The starting design is an antibody Fv that sits against a largely helical face of the large ribosomal subunit protein uL29c from Geodia barretti.

Target: MHITEVRELDNVELYRELSQQERALMNLRFQKTTRQLTNTNALRDTRRTIARIHTVLKERQIVRDLGLDESSS

Starting design: VH: QVQLQQPGAELVKPGASVKVSCKASGYTFTVSFIYWVKQRPGQGLEWIGRINPLYGSTNYNQKFKGKATLTVDKSSSTAYMQLSSLTSEDSAVYYCAIFYDVDIHALDYWGQGTSVTVSS VL: DIVMTQSQKFMSTSVGDRVSVTCKASQNVDNYVAWYQQKPGQSPKALIYSASNRQSGVPDRFTGSGSGTDFTLTISNVQSEDLAEYFCQQNYDEPYTFGAGTKLELK

Structure prediction before any mutation:
């Protein structure tokens, strides 16, 4: 999943996608261990998607933390 | 207190446009998407679209493309929905809503709704 | 678009009864279904998320169940304050479509 696509997910969607991607990664690691993995890019693409999700969640957390001093709090 | 504040009513003429506001307070405006929902009297709820207030990027239900335009003003923490070329089919209550709590997978905060009435 | 079908528009019940509101998705939506309660003149209120999890402050008599395409909201021991309209919504793919609603009425 490209970073531009990740940025167009709301936080609740990002946490759901992260959970799904982490389960997919575990399955791909099992397929590699059992020599059933035929798509060698699948591990890399899954890891990249997970990293991009974490990046966007961190960006949003930084914005939220900077807003902690706002009068709305 | 997370709040989404909308005007209560708008009376408009056919063919005109109306801009419905949704003022957010009690949370950081740019970190939650704003969702817009239409409800006609005696009918169900229709998802119109949503806006990412950080970037201003949108996704629309195809049914509402060309009818609804979503914008934000980050400086006032306010989202807007403009409805164009109004007809009687556009008479409805319009809500803004958010997914606020990341553990709750439902629209957990709603505006009070704006009743738009299109009359000749 | 994913179509959410609530086949009954009205359901008649009595206080103390058990009632079930159904919702069918036109395709698999996993457990990505929410249920909302709406009383006249009010905004919708979230009751159930992820098909079966109660929102905070929602009485135990509200129970959500189902996965995939078939979902049910069950109200046991119906109270007079439960007389409202109930909507399902999928949040699997945008547009996050709603069912047409089921209005719960007293006999």
């Amino acid at each position: 999943m490209h970073i531009t696509e990740v940025r167009e997910l709301d936080n609740v969607e990002l946490y759901r996608e992260l959970s799904q991607q982490e389960r997919a990664l575990m399955n791909l690691r099992f397929q590699k261990t059992t020599r059933q993995l035929t798509n060698t890019n699948a591990l890399r693409d899954t890891r990249r998607t997970i990293a991009r999700i974490h990046t966007v969640l961190k960006e949003r957390q930084i914005v939220r933390d900077l807003g902690l001093d706002e009068s709305s709090s | 207190q997370v709040q989404l504040q909308q005007p209560g009513a708008e009376l408009v003429k056919p063919g005109a446009s109306v801009k419905v506001s949704c003022k957010a307070s009690g949370y950081t405006f740019t970190v939650s998407f704003i969702y817009w929902v239409k409800q006609r009297p005696g009918q169900g709820l229709e998802w119109i679209g949503r806006i990412n207030p950080l970037y201003g990027s949108t996704n629309y239900n195809q049914k509402f493309k060309g009818k609804a335009t979503l914008t934000v003003d980050k400086s006032s923490s306010t989202a807007y929905m403009q409805l164009s070329s109004l007809t009687s089919e556009d008479s409805a209550v319009y809500y803004c809503a958010i997914f606020y709590d990341v553990d709750i997978h439902a629209l957990d905060y709603w505006g009070q709704g704006t009743s738009v009435t299109v009359s000749s | 678009d994913i179509v959410m079908t609530q086949s009954q528009k009205f359901m008649s019940t009595s206080v103390g009864d058990r009632v079930s509101v159904t919702c069918k998705a036109s395709q698999n939506v996993d457990n990505y279904v929410a249920w909302y309660q709406q009383k006249p003149g009010q905004s919708p209120k979230a009751l159930i998320y992820s098909a079966s999890n109660r929102q905070s402050g929602v009485p135990d008599r509200f129970t959500g169940s189902g996965s995939g395409t078939d979902f049910t909201l069950t109200i046991s021991n119906v109270q007079s304050e439960d007389l409202a309209e109930y909507f399902c919504q999928q949040n699997y793919d945008e547009p996050y479509t709603f069912g047409a609603g089921t209005k719960l009425e007293l006999k």

Numbering runs sequentially along each chain, not by an antibody scheme. The VH loops cover target residues Arg7 to Val12 and reach Tyr15, Arg60 and Val63, while VL meets Glu13, Arg16 and Gln20. Every structure and every effect on binding described here comes from computation, not experiment.

Q: VH Val31 rests on target Arg60 and Val63, and VH Phe33 on Glu8, Leu9 and Asp10. VL Tyr32 contacts target Arg16 and Gln20, and VL Glu94 lies near Glu13. Does predicted binding rise with VH valine 31 to asparagine and phenylalanine 33 to tyrosine, plus VL tyrosine 32 to phenylalanine and glutamate 94 to aspartate?

A: It doesn't; it falls sharply, and no reliable pose emerges. Added polarity may spoil the VH packing, but no substitution can be singled out.

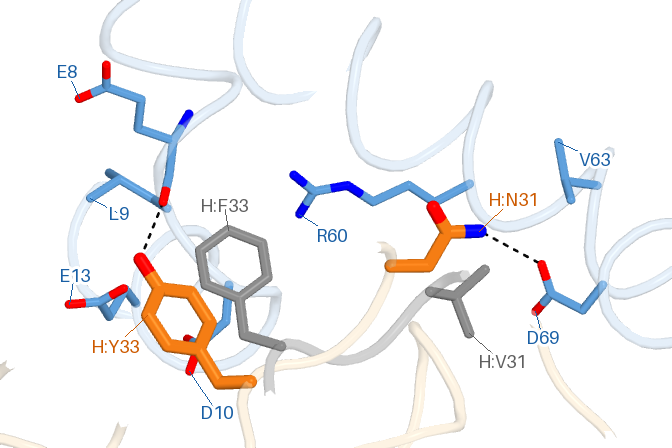
VH phenylalanine 33 to tyrosine and valine 31 to asparagine, with old side chains gray, new ones orange, and target residues including Glu8, Asp10 and Arg60 blue. The close-ups each come from a single predicted structure, whose polar contacts are dashed; only those that persist from model to model count as bonds in the text.

Q: VH Ser32 grazes target Asp10, which VH Tyr35 hydrogen-bonds. VL Asn91 bonds to target Arg16, and VL Glu94 neighbors Glu13. How would VH serine 32 to leucine and tyrosine 35 to asparagine, with VL asparagine 91 to threonine and glutamate 94 to methionine, change engagement?

A: They weaken predicted engagement. In a shifted pose, the leucine, threonine and methionine meet target Arg64, Val12 and Glu13 respectively. This packing apparently cannot repay the lost hydrogen bonds.

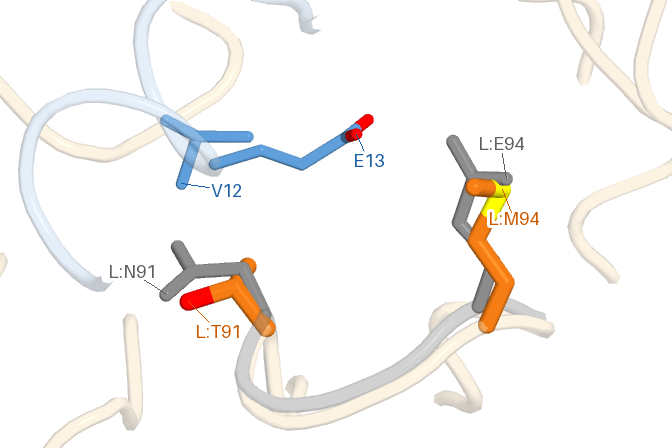
VL asparagine 91 to threonine and glutamate 94 to methionine beside target Val12 and Glu13, with the template laid onto the new pose.

Q: The VH Phe33 ring spans target Glu8 to Asp10. Does VH phenylalanine 33 to alanine give a stronger binder than the template, the best design so far, or a weaker one?

A: A far weaker one is predicted, with no dependable pose. A methyl group probably cannot replace the ring's broad contact.

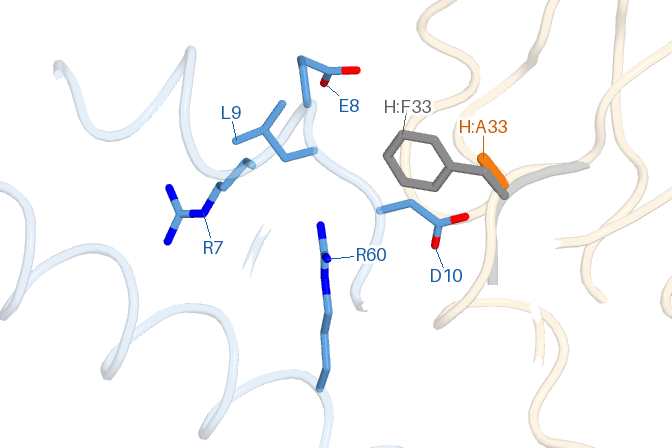
VH phenylalanine 33 to alanine, laid onto the template's pose by target Glu8, Leu9 and Asp10.

Q: VH Asn52 hydrogen-bonds the target's Arg7 backbone, and VH Val102 lies against target Asn11 and Tyr15. Do VH asparagine 52 to glutamate and valine 102 to threonine raise binding?

A: They don't; computed binding drops steeply and placement becomes uncertain. Glutamate may repel target Glu8, or threonine may be too polar for its site.

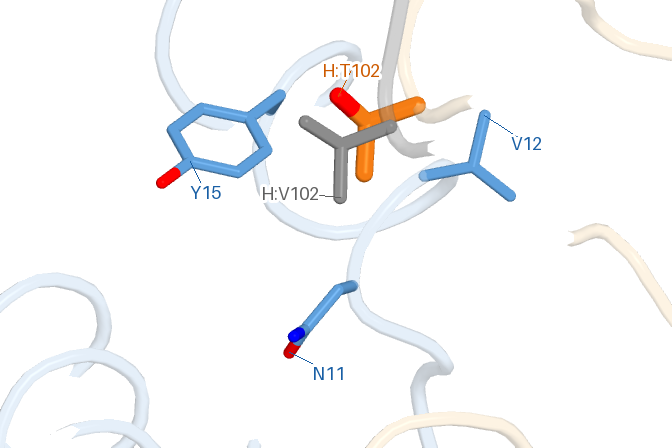
VH valine 102 to threonine near target Asn11, Val12 and Tyr15.

Q: Neither VH Leu54 nor VL Asp93 touches the target consistently. How would VH leucine 54 to arginine and VL aspartate 93 to asparagine change engagement?

A: They strengthen modelled engagement, and this design becomes the template. The arginine brushes target Glu59, the asparagine makes no lasting contact, and the VH Val31 backbone gains a hydrogen bond to target Asn11. Both substitutions make the binder more positive, which may suit the nearby acidic residues.

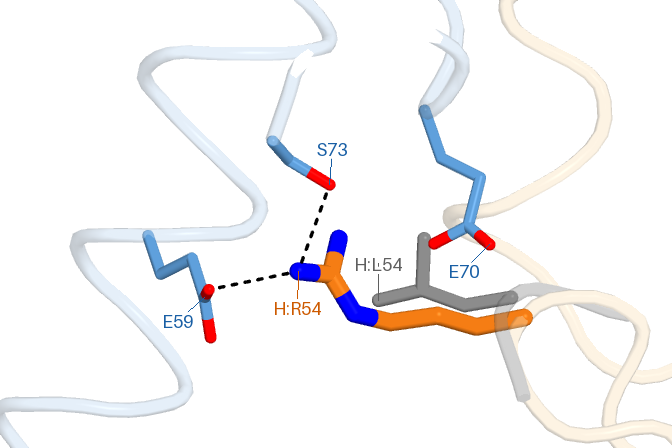
VH leucine 54 to arginine with target Glu59, Glu70 and Ser73.

Q: VH Ser32 only skims target Asp10. Is the design with VH serine 32 to threonine a stronger binder than the template, or a weaker one?

A: A stronger binder, by prediction, so threonine is carried forward. It lightly touches target Asp10 and Asn11, too little to explain the gain.

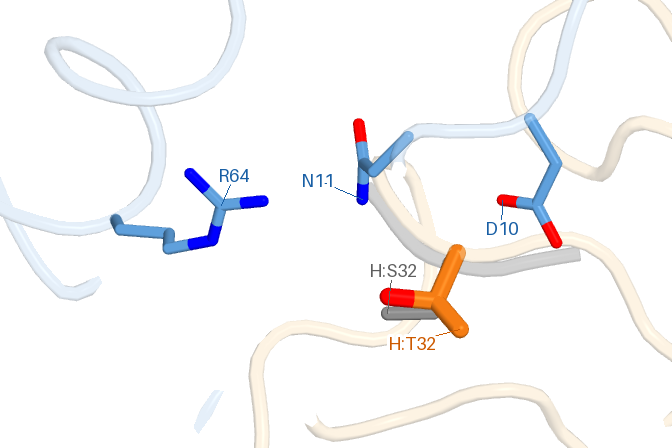
VH serine 32 to threonine near target Asp10, Asn11 and Arg64.

Q: VH Val31 now contacts target Asn11, Arg60, Val63 and Arg64, and VH Phe33 covers Glu8 to Asp10. VH Asp101 has no steady partner, and the VL Asn91 backbone bonds to target Arg16. Does binding rise with VH valine 31 to asparagine, phenylalanine 33 to tyrosine and aspartate 101 to phenylalanine, plus VL asparagine 91 to aspartate?

A: It doesn't; predicted binding is far lower, without a trustworthy pose. The VH 31 and 33 pair recurs from the first design, making it suspect, though unproven.

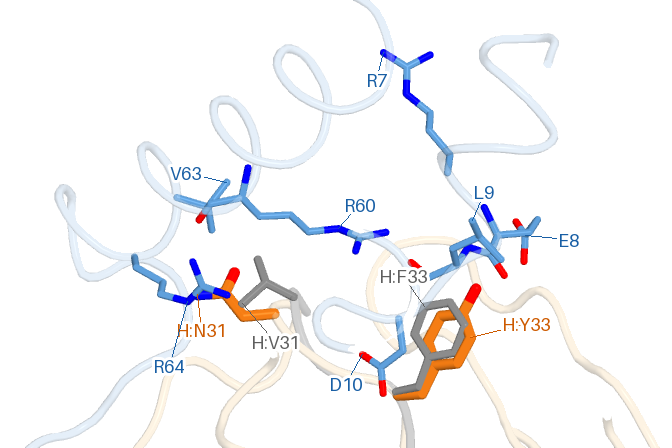
VH valine 31 to asparagine and phenylalanine 33 to tyrosine, laid onto the template's pose near target Glu8, Asp10 and Val63.

Q: VH Ser57 hydrogen-bonds target Glu8. How would VH serine 57 to asparagine change engagement?

A: It weakens computed engagement. Asparagine keeps the bond and presses against Glu8, but VH Val31 loses target Arg64. The larger side chain may nudge the binder out of place.

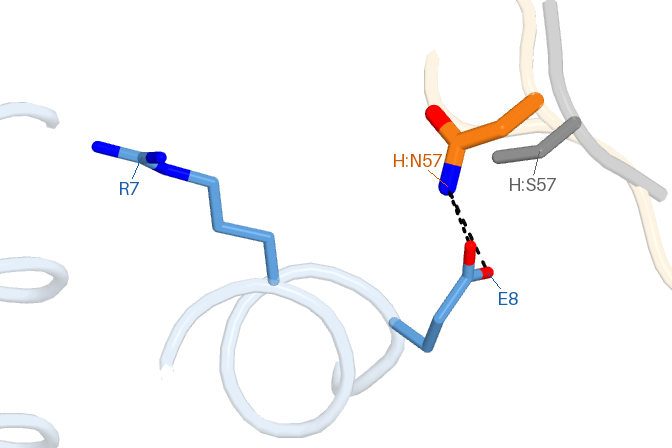
VH serine 57 to asparagine beside target Arg7 and Glu8.

Q: VH Tyr100 makes no sustained target contact. Does VH tyrosine 100 to glycine yield a stronger binder or a weaker one?

A: A much weaker one is predicted, and its pose is unresolved. In this template the ring may brace CDR-H3, which glycine would leave flexible.

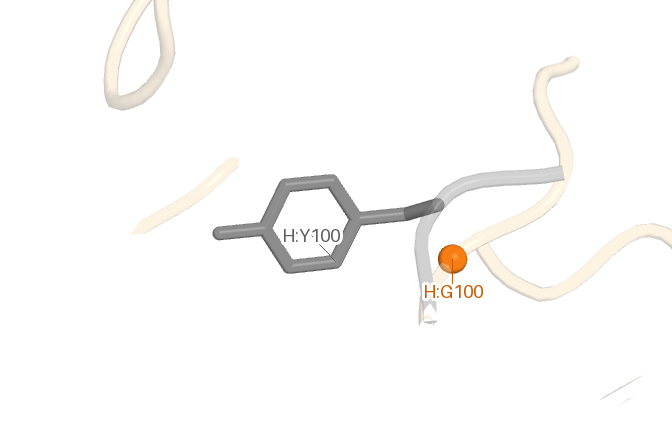
VH tyrosine 100 to glycine, laid onto the template's pose, with no target residue close enough to draw.

Q: VH Thr28 leans on target Arg64, and VH Asn52 bonds to target Arg7 and Glu8. Do VH threonine 28 to tyrosine and asparagine 52 to lysine raise binding?

A: They don't; modelled binding falls greatly, with no convincing pose. Both charges tried at VH 52 accompany losses, suggesting that a short neutral amide fits, though neither is tested alone.

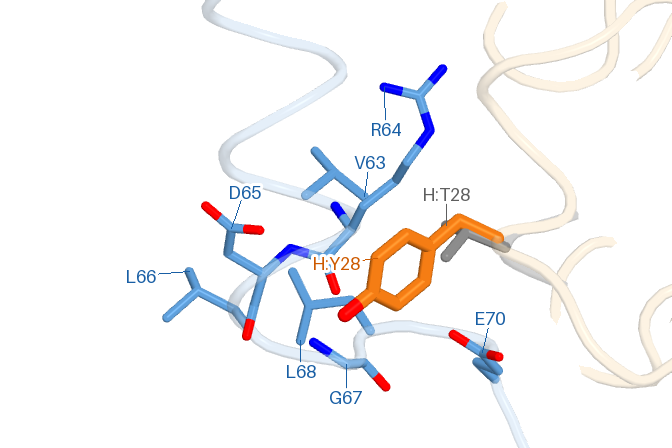
VH threonine 28 to tyrosine, laid onto the template's pose near target Val63, Arg64 and Leu68.

Q: VH Val31 touches target Asn11, Arg60, Val63 and Arg64, while VL Gln55 has no regular contact. How would VH valine 31 to tyrosine and VL glutamine 55 to alanine change engagement?

A: They greatly weaken predicted engagement. Tyrosine gives up target Val63 but hydrogen-bonds Arg64, and VH Thr32 gains a bond to target Asp10. These contacts do not explain so large a loss.

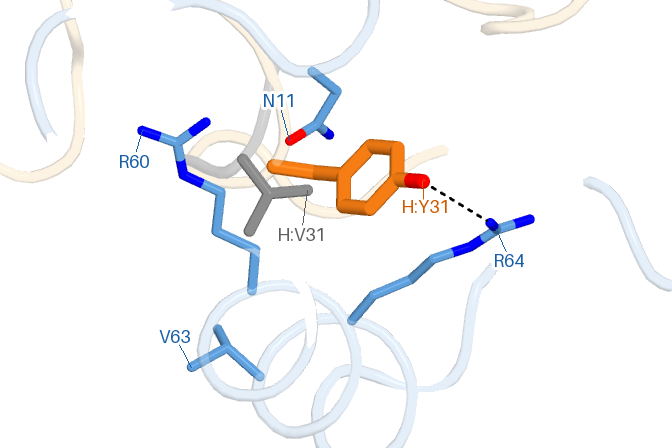
VH valine 31 to tyrosine among target Asn11, Arg60, Val63 and Arg64.

Q: VH His105 sits against target Val12. Which better describes the design with VH histidine 105 to leucine: stronger than the template, or weaker?

A: Far weaker, as computed. Leucine reaches target Asn11 and Val12, but the pose moves, and VH Val31 and Phe33 lose their backbone hydrogen bonds. That probably outweighs a new salt bridge from VH Asp101 to target Arg64.

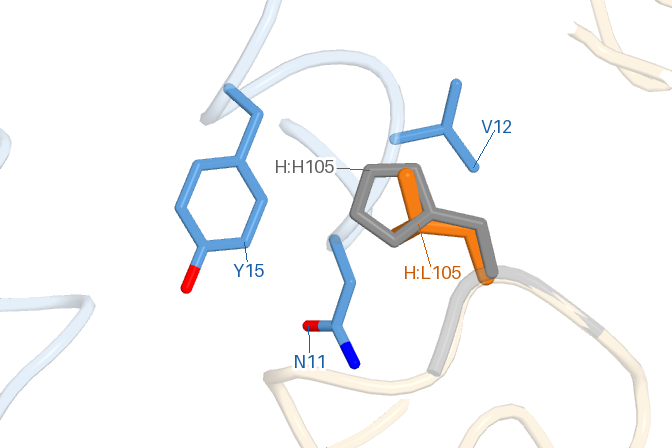
VH histidine 105 to leucine by target Asn11, Val12 and Tyr15, with the template laid onto the new pose.

Q: VH Phe33 and Tyr35 hold the target's Glu8 to Asp10 stretch. VH Arg54 grazes target Glu59 and Val63, and VH Ile104 grazes Val12. Does binding rise with VH phenylalanine 33 to glutamine, tyrosine 35 to threonine, arginine 54 to serine and isoleucine 104 to glutamine?

A: It doesn't; expected binding plunges, leaving no credible pose. Losing both rings is a plausible cause, although the substitutions cannot be separated.

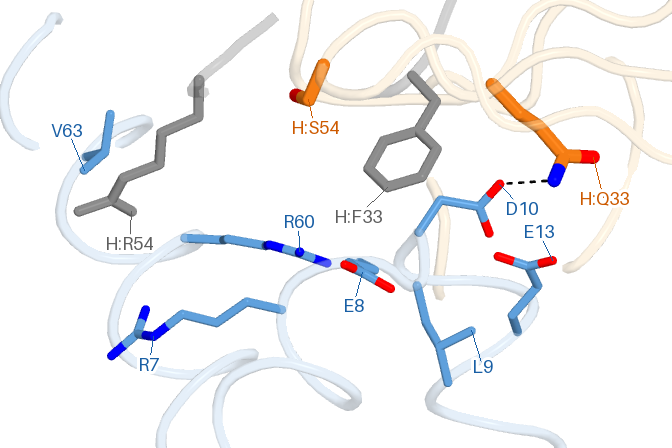
VH phenylalanine 33 to glutamine and arginine 54 to serine near target Glu8, Asp10 and Val63.

Q: VL Glu94 lies close to the like-charged target Glu13. How would VL glutamate 94 to leucine change engagement?

A: It weakens modelled engagement. Leucine just brushes Glu13, and VH Arg50 moves its salt bridge from target Glu8 to Glu13. In this pose, that exchange may cost more than relieving the repulsion gains.

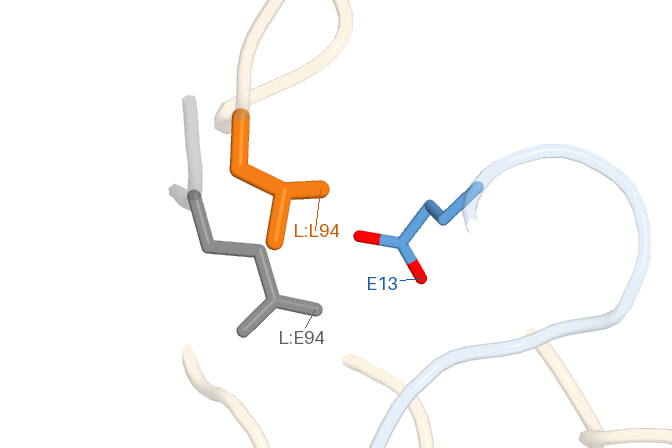
VL glutamate 94 to leucine beside target Glu13.

Q: VH Val31 contacts target Asn11, Arg60, Val63 and Arg64, and VH Thr32 skims Asp10 and Asn11. VH Tyr100 lacks a steady partner, and VL Glu94 neighbors target Glu13. Do VH valine 31 to tyrosine, threonine 32 to serine and tyrosine 100 to glycine, plus VL glutamate 94 to leucine, make a stronger binder or a weaker one?

A: A stronger binder is predicted, and it becomes the template. The pose shifts: VH Tyr31 rests on target Arg60 and Val63, while VH Ser32 and the VH Gly100 backbone hydrogen-bond Arg64. VL Leu94 grazes target Glu13, VH Thr28 bonds to the target's Leu68 backbone, and VH Arg50 trades target Glu8 for Asp10. Three of these substitutions appear in earlier losses and the fourth reverses a gain, so they probably cooperate through the new pose.

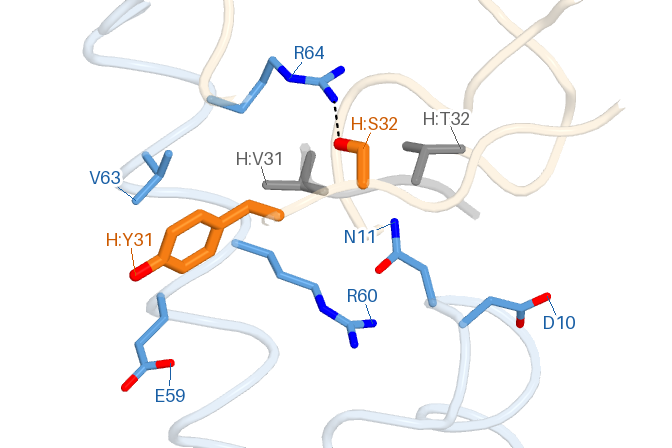
VH valine 31 to tyrosine and threonine 32 to serine near target Arg60, Val63 and Arg64.

Q: VH Tyr27 skims target Arg64 and Gly67 to Glu70, and VH Phe29 grazes Glu70. VH Phe33 covers target Glu8 to Asp10, and VH Asp101 bonds to target Gln61, near Asp65. Does binding rise with VH tyrosine 27 to glutamine, phenylalanine 29 to tyrosine, phenylalanine 33 to methionine and aspartate 101 to tyrosine?

A: It doesn't; predicted binding is much lower. Methionine keeps the ring's partners and VH Tyr101 bonds to target Asp65, but VH Thr28 loses its bonds to target Leu68, and VH Arg50 its bridge to Asp10. A reshaped CDR-H1 may be partly responsible.

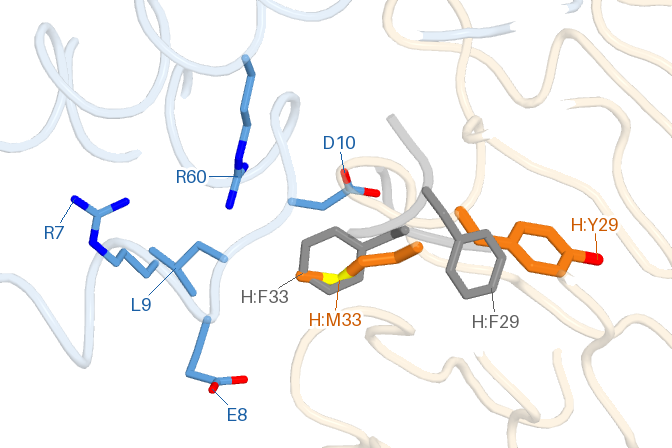
VH phenylalanine 33 to methionine and phenylalanine 29 to tyrosine, with target Glu8, Leu9 and Asp10.

The best design is the fifteenth, predicted to bind far better than the start. It carries VH Tyr31, Arg54 and Gly100 with VL Asn93 and Leu94, and VH 32 is serine again.

Final design: VH: QVQLQQPGAELVKPGASVKVSCKASGYTFTYSFIYWVKQRPGQGLEWIGRINPRYGSTNYNQKFKGKATLTVDKSSSTAYMQLSSLTSEDSAVYYCAIFGDVDIHALDYWGQGTSVTVSS VL: DIVMTQSQKFMSTSVGDRVSVTCKASQNVDNYVAWYQQKPGQSPKALIYSASNRQSGVPDRFTGSGSGTDFTLTISNVQSEDLAEYFCQQNYNLPYTFGAGTKLELK

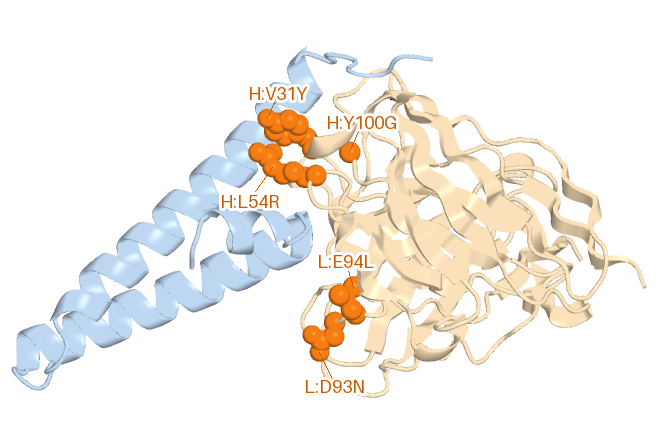
The final complex, with the target pale blue, the binder pale orange and side chains that differ from the start as orange spheres.

Against this target, the predictions favor phenylalanine at VH 33 across target Glu8 to Asp10, surrounded by polar partners for the acidic side chains. VH Tyr35 and VL Tyr96 hydrogen-bond target Asp10, VH Arg50 bridges Asp10 and Glu13, and the short VH Asn52 and Ser57 bond to target Glu8. VH Val102 and His105 supply packing around target Asn11, Val12 and Tyr15, while VL Tyr92 and Asn93 hold target Arg16.

Along target Arg60 to Leu68, they favor a set: threonine at VH 28 for bonds to the backbone, tyrosine at VH 31 for packing, and small residues at VH 32 and 100 to hydrogen-bond target Arg64, accompanied by leucine at VL 94. They disfavor adopting that set piecemeal, trimming VH 33 to alanine, enlarging VH 57 to asparagine, placing leucine at VH 105 and, less certainly, putting a charge at VH 52.